The target is a HEPN domain-containing protein from Hymenobacter.

Target sequence: MLKADHIRYWKETAESDWLAAHDLFRANRHLQCLFFAHLTIEKLSKAHWVQDNVDDHPPRTHNIIRLWTATQLVASADHENTAADLNRFQLEGRYPDYQQVVSQQATEQYTRSLLQEAESLRLWLLSKLP

Starting nanobody, numbered sequentially along the chain: EVQLVESGGGLVQPGRSLTLSCAASGFTISSYSVGWYRQAPGKQRELVAAIIRSRTNYADSVKGRFTISRDNAKNSIYLQMNSLRPEDTALYYCAAWDRYGGYVYWGQGTQVTVSS

Predicted structure:
Amino acid sequence: MLKADHIRYWKETAESDWLAAHDLFRANRHLQCLFFAHLTIEKLSKAHWVQDNVDDHPPRTHNIIRLWTATQLVASADHENTAADLNRFQLEGRYPDYQQVVSQQATEQYTRSLLQEAESLRLWLLSKLP
Amino acid sequence: EVQLVESGGGLVQPGRSLTLSCAASGFTISSYSVGWYRQAPGKQRELVAAIIRSRTNYADSVKGRFTISRDNAKNSIYLQMNSLRPEDTALYYCAAWDRYGGYVYWGQGTQVTVSS
Repeated sequence: MLKADHIRYWKETAESDWLAAHDLFRANRHLQCLFFAHLTIEKLSKAHWVQDNVDDHPPRTHNIIRLWTATQLVASADHENTAADLNRFQLEGRYPDYQQVVSQQATEQYTRSLLQEAESLRLWLLSKLP
Repeated sequence: EVQLVESGGGLVQPGRSLTLSCAASGFTISSYSVGWYRQAPGKQRELVAAIIRSRTNYADSVKGRFTISRDNAKNSIYLQMNSLRPEDTALYYCAAWDRYGGYVYWGQGTQVTVSS
């Protein structure tokens, strides 16, 4: 599998997750919406990792900002803040009281706002991929 | 040593107002997300209001009645509660968490009781 095939894989699966996030938002499943919004940005970040590294197999981390450290991306403060907020919605392995706090924060207003920020970040990441 | 200390709770009549305060020590709240949660007897702790970066977030049940604010110079967080209802009766907790998600710091809670 060529490097370009790996990049295409991450881009295509990110698009599928982005569509799922919007379906979940329409269904009022806001926590799940943000989980898939995080996955979208994570996968696009993995596409950038593949683009900028000799290896075609990105780290298995779910931390968007950590993935960017090994890329040529220079994110704005706003995009970095959006990525940090999205990272919070990858809940596996977090302390139980943290998970309860974060799940309660996924109100319609917050989810709509973060989803809009994620769209801006998504478009920026796509603009720097082939 | 990180501490969050709530104050301002009490017994009030329905329709009245109350202001809760939370003093933080051992850290600078400007670097944290902050919020108020509440717990009524026999119920799970629920979000009341939070400031996440520059955004405020309110539970639907309090929207339009409650206002969260912070004063970074005083290292303090506030909850203005207007038009109080009996269902607002709960133990109110101040909380702080960093954006990278290790721990949630909690206060001890301050009781708010709304009854005639």

All structures and outcomes here come from computation, not experiment.

## Position 53

What does tyrosine in place of the binder's Arg53, in CDR2, do?

Predicted affinity is lower. Arginine lies against target Asn81 and forms a salt bridge with Asp85. The candidate cannot be placed reliably, but losing that charge pair is a likely cost.

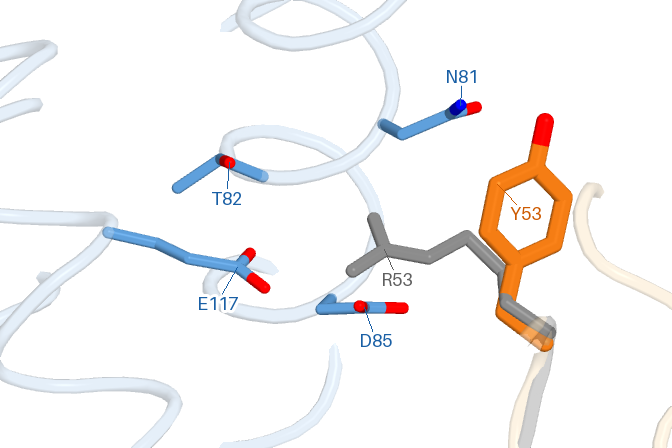
Tyrosine (orange) in place of Arg53 (gray), overlaid on the earlier pose, with target Asn81, Asp85 and Glu117 (blue). Dashes in these pictures mark polar contacts in a single prediction; the description keeps to bonds found in a majority of the models.

## Positions 99 and 102

How does CDR3 take glycine in place of Arg99 and phenylalanine in place of Gly102?

The pair lowers predicted affinity. Arg99 only grazes target Ala84 and Arg88, as Gly102 does Tyr95. These faint contacts explain little, and the new pose is uncertain.

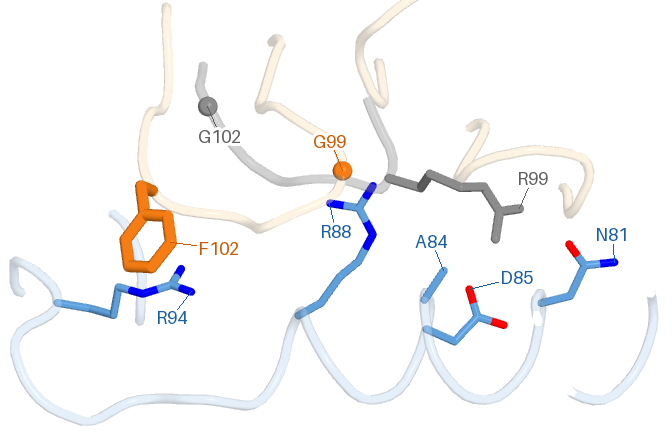
Glycine and phenylalanine in place of Arg99 and Gly102, with target Ala84, Arg88 and Arg94.

## Positions 101 and 103

What about serine in place of Gly101 and glutamine in place of Tyr103, also in CDR3?

Predicted affinity is far lower, with no dependable pose. Gly101 brushes target Arg94 and Tyr98, while Tyr103 has no steady partner, so the cause may lie in loop shape.

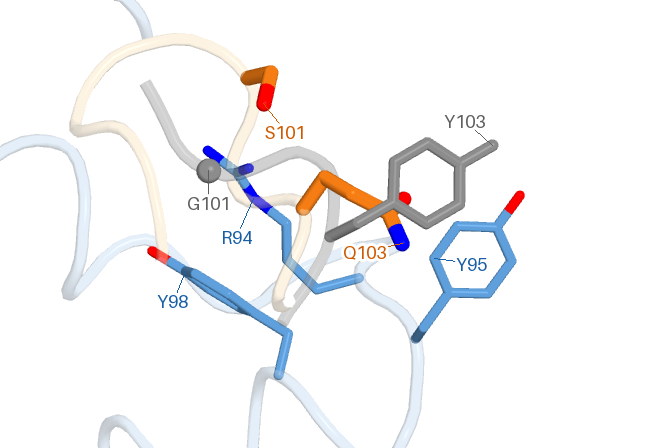
Serine and glutamine in place of Gly101 and Tyr103, with target Arg94, Tyr95 and Tyr98.

## Position 102

What follows from leucine in place of Gly102 alone?

This candidate has lower predicted affinity. Its pose is unresolved, and glycine's glancing contact with target Tyr95 does not explain the loss.

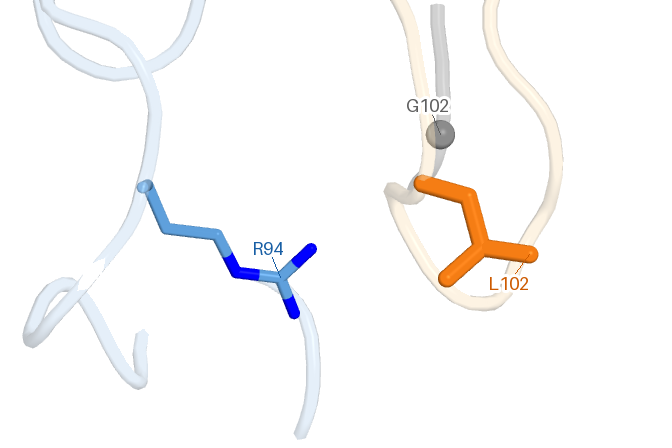
Leucine in place of Gly102, with target Arg94.

## Position 52

How does tyrosine in place of Ile52, in CDR2, fare?

Predicted affinity comes out lower. Isoleucine nestles against target Gln105 and Tyr110. A larger ring may fit poorly there, though no reliable pose shows this.

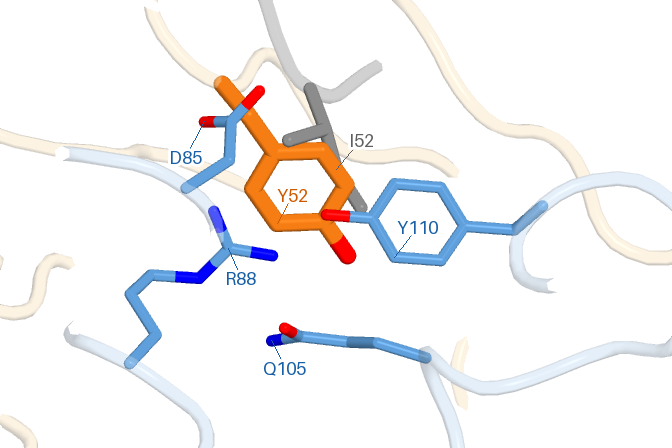
Tyrosine in place of Ile52, with target Gln105 and Tyr110.

## Positions 52 and 101

What happens with leucine in place of both Ile52 and Gly101?

Predicted affinity is much lower, and the pose is uncertain. Different branching at 52 could disturb packing against target Gln105 and Tyr110, or leucine at 101 could alter the loop near Arg94. The starting nanobody remains the working design.

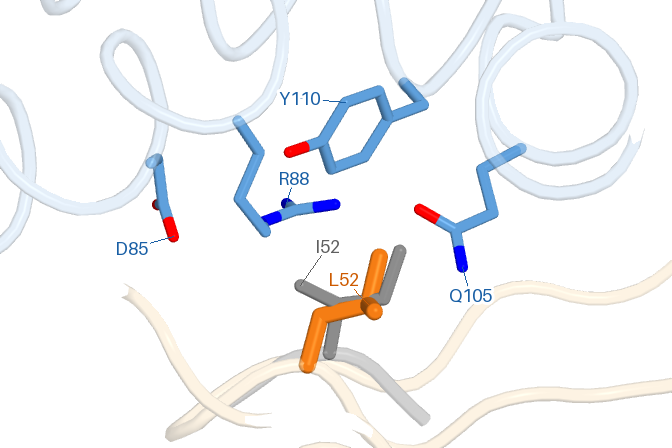
Leucine in place of Ile52, with target Gln105 and Tyr110.

## Position 97

What does leucine in place of Trp97, in CDR3, do?

Predicted affinity is higher, and this becomes the working design. Tryptophan rests against target Val101 and Gln105, whereas leucine meets Tyr98. Framework Trp106 gains a hydrogen bond to target Asp97. Binder Tyr37 loses its bond to the target's Val101 backbone, and binder Asn57 loses contact with Thr107 and Tyr110. The smaller side chain may let the interface settle differently.

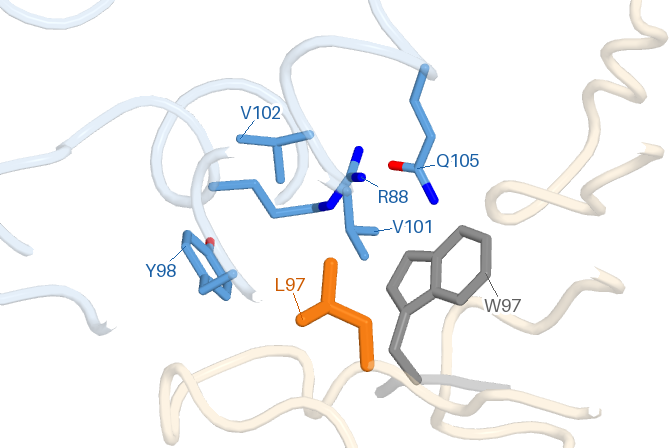
Leucine in place of Trp97, with target Tyr98, Val101 and Gln105.

## Position 103

How does the working design respond to valine in place of Tyr103?

Its predicted affinity is far lower, so tyrosine stays. Tyr103 now leans on target Tyr95, an aromatic contact that valine may be too short to keep. The candidate has no trustworthy pose.

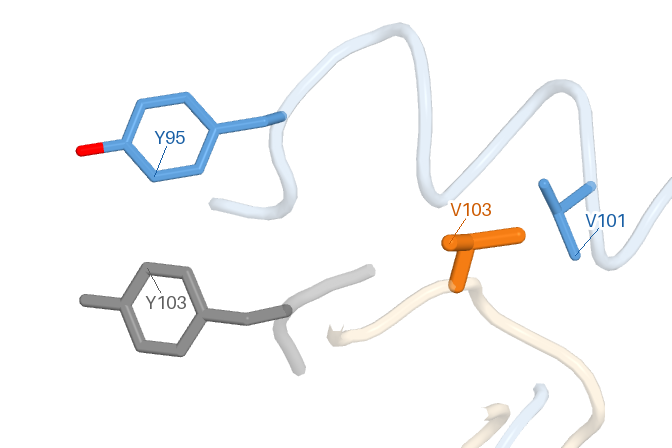
Valine in place of Tyr103, overlaid on the earlier pose, with target Tyr95 and Val101.

## Positions 50 and 100

What about serine in place of Ala50, in CDR2, with valine in place of Tyr100, in CDR3?

Together they give much lower predicted affinity. Ala50 scarcely reaches target Gln105, while Tyr100 sits against Ile65. Lost hydrophobic packing is plausible, but the pose is uncertain and neither mutation is tested alone.

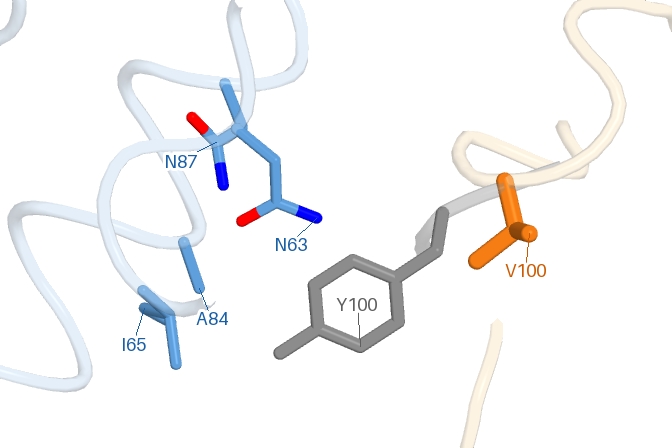
Valine in place of Tyr100, with target Ile65 and Ala84.

## Positions 33 and 97

What comes of valine in place of Ser33, in CDR1, with aspartate in place of Leu97?

Predicted affinity is higher, and both mutations are carried forward. The binder's new Asp97 keeps the contact with target Tyr98, forms a salt bridge with Arg88 and hydrogen-bonds to Gln105, formerly Ser33's partner. Binder Val33 and Arg99 also press against Arg88. Pairing this arginine's charge while packing around it probably helps, though the mutations' shares cannot be separated.

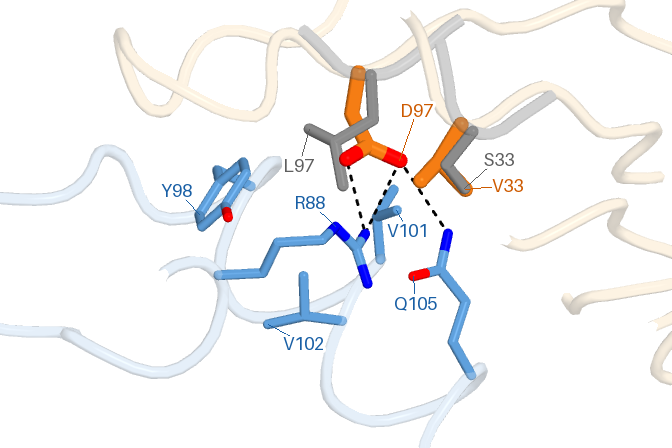
Valine and aspartate in place of Ser33 and Leu97, with target Arg88, Tyr98 and Gln105.

## Position 53 again

In this setting, what does tyrosine in place of Arg53 do?

Again predicted affinity is lower. Arginine contacts target Asn81 and now forms salt bridges with Asp85 and Glu117. Tyrosine lies against Ala84, Asp85 and Arg88, but a neutral ring apparently cannot replace the charge at this acidic patch.

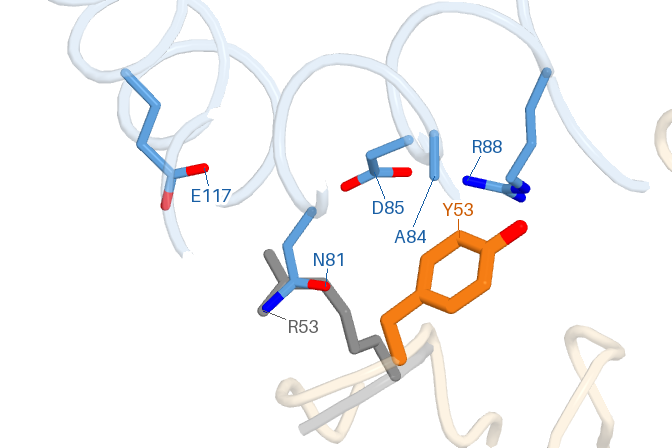
Tyrosine in place of Arg53, with target Ala84, Asp85, Arg88 and Glu117.

## Positions 34 and 102

How do methionine in place of Val34, in CDR1, and tryptophan in place of Gly102 fare?

Predicted affinity is lower, so neither is kept. Position 34 has no steady target contact before or after. Glycine skims target Arg94, Tyr95 and Tyr98, while tryptophan rests on Gly93 and Arg94. This added packing leaves the loss unexplained.

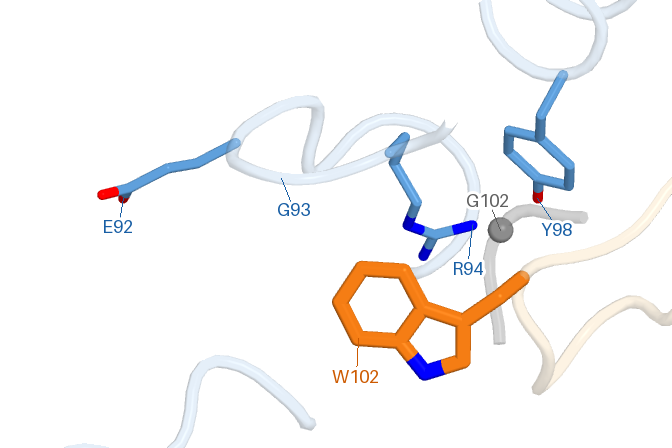
Tryptophan in place of Gly102, with target Gly93 and Arg94.

## Positions 101 and 102

What if tryptophan in place of Gly102 comes with lysine in place of Gly101?

This candidate has higher predicted affinity and becomes the working design. Trp102 now spreads across target Asn63, Asn87, Arg88, Arg94 and Tyr98. Lys101 has no steady partner and gives up glycine's backbone hydrogen bond to Arg94. Binder Asn57 regains target Thr107 and binder Arg99 bonds to the Asn81 backbone, while packing of Arg55 against target Tyr110 and of Val104 against target Asp97 is lost.

Since earlier candidates with bulky residues at 102 fare worse, size alone seems insufficient. Lysine may reshape the loop to seat the ring, but neither mutation is isolated.

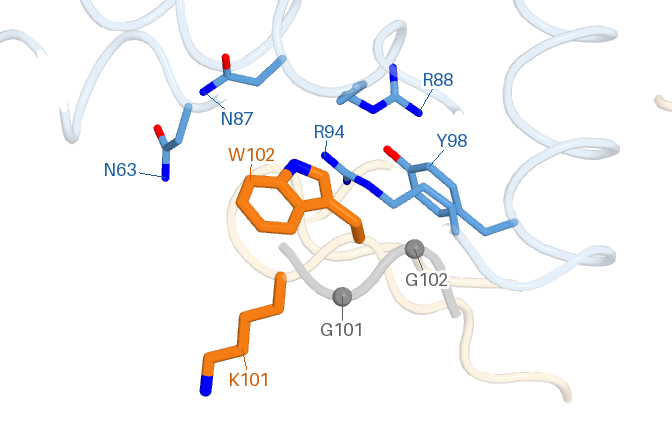
Lysine and tryptophan in place of Gly101 and Gly102, with target Asn63, Asn87, Arg88, Arg94 and Tyr98.

## Positions 57 and 104

What follows from phenylalanine in place of Asn57, in CDR2, and tryptophan in place of Val104, in CDR3?

Predicted affinity is far lower, without a reliable pose. Phenylalanine's side chain cannot reproduce asparagine's hydrogen bonds to target Thr107 and the Gln105 backbone. Tryptophan may also crowd valine's site against target Tyr98 and Val101. Either could be responsible.

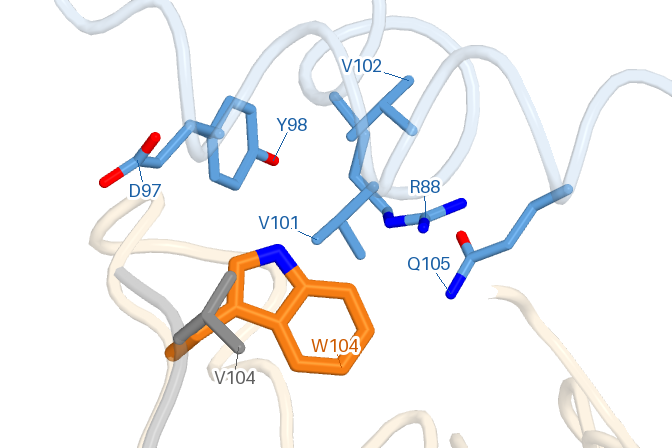
Tryptophan in place of Val104, with target Tyr98 and Val101.

## Position 104

What does alanine in place of Val104 do?

It lowers predicted affinity, so valine stays. Alanine still meets target Tyr98 and Val101, and binder Asp97 gains contact with Val101, but Trp106 loses its hydrogen bond to the target's Asp97. Alanine probably fills the site less completely.

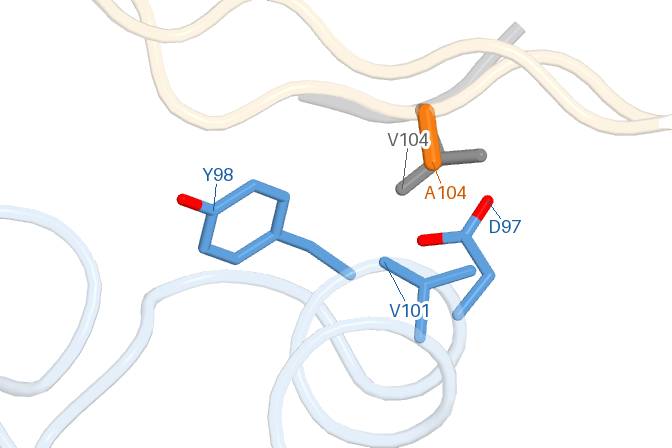
Alanine in place of Val104, with target Asp97, Tyr98 and Val101.

## What the target wants

The best design carries Val33, Asp97, Lys101 and Trp102, and its predicted affinity is far higher than the starting nanobody's.

Its sequence: EVQLVESGGGLVQPGRSLTLSCAASGFTISSYVVGWYRQAPGKQRELVAAIIRSRTNYADSVKGRFTISRDNAKNSIYLQMNSLRPEDTALYYCAADDRYKWYVYWGQGTQVTVSS

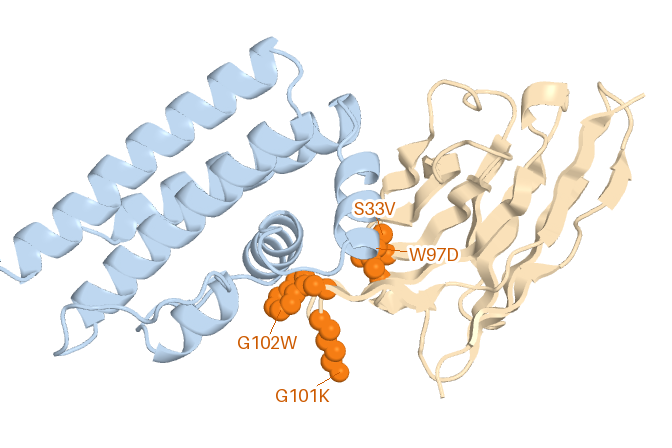
The final complex, with the target pale blue, the binder pale orange and the changed side chains as orange spheres.

The predictions favor complementary charges: binder Arg53, Arg55 and Arg99 facing the acidic patch of target Asp85 and Glu117, and aspartate at 97 facing target Arg88. They favor aromatic rings in CDR3, with Tyr100 against target Ile65, Tyr103 against Tyr95, and Trp102 when accompanied by Lys101. Medium-sized branched side chains suit positions 52 and 104. Binder Asn57 supplies hydrogen bonds, as do framework Tyr37, Trp106 and the backbone at 45 and 47.

The predictions disfavor trading Arg53 or Ile52 for tyrosine, shrinking Tyr103 or Val104, keeping tryptophan at 97, and adding bulk at 102 without regard to the surrounding loop.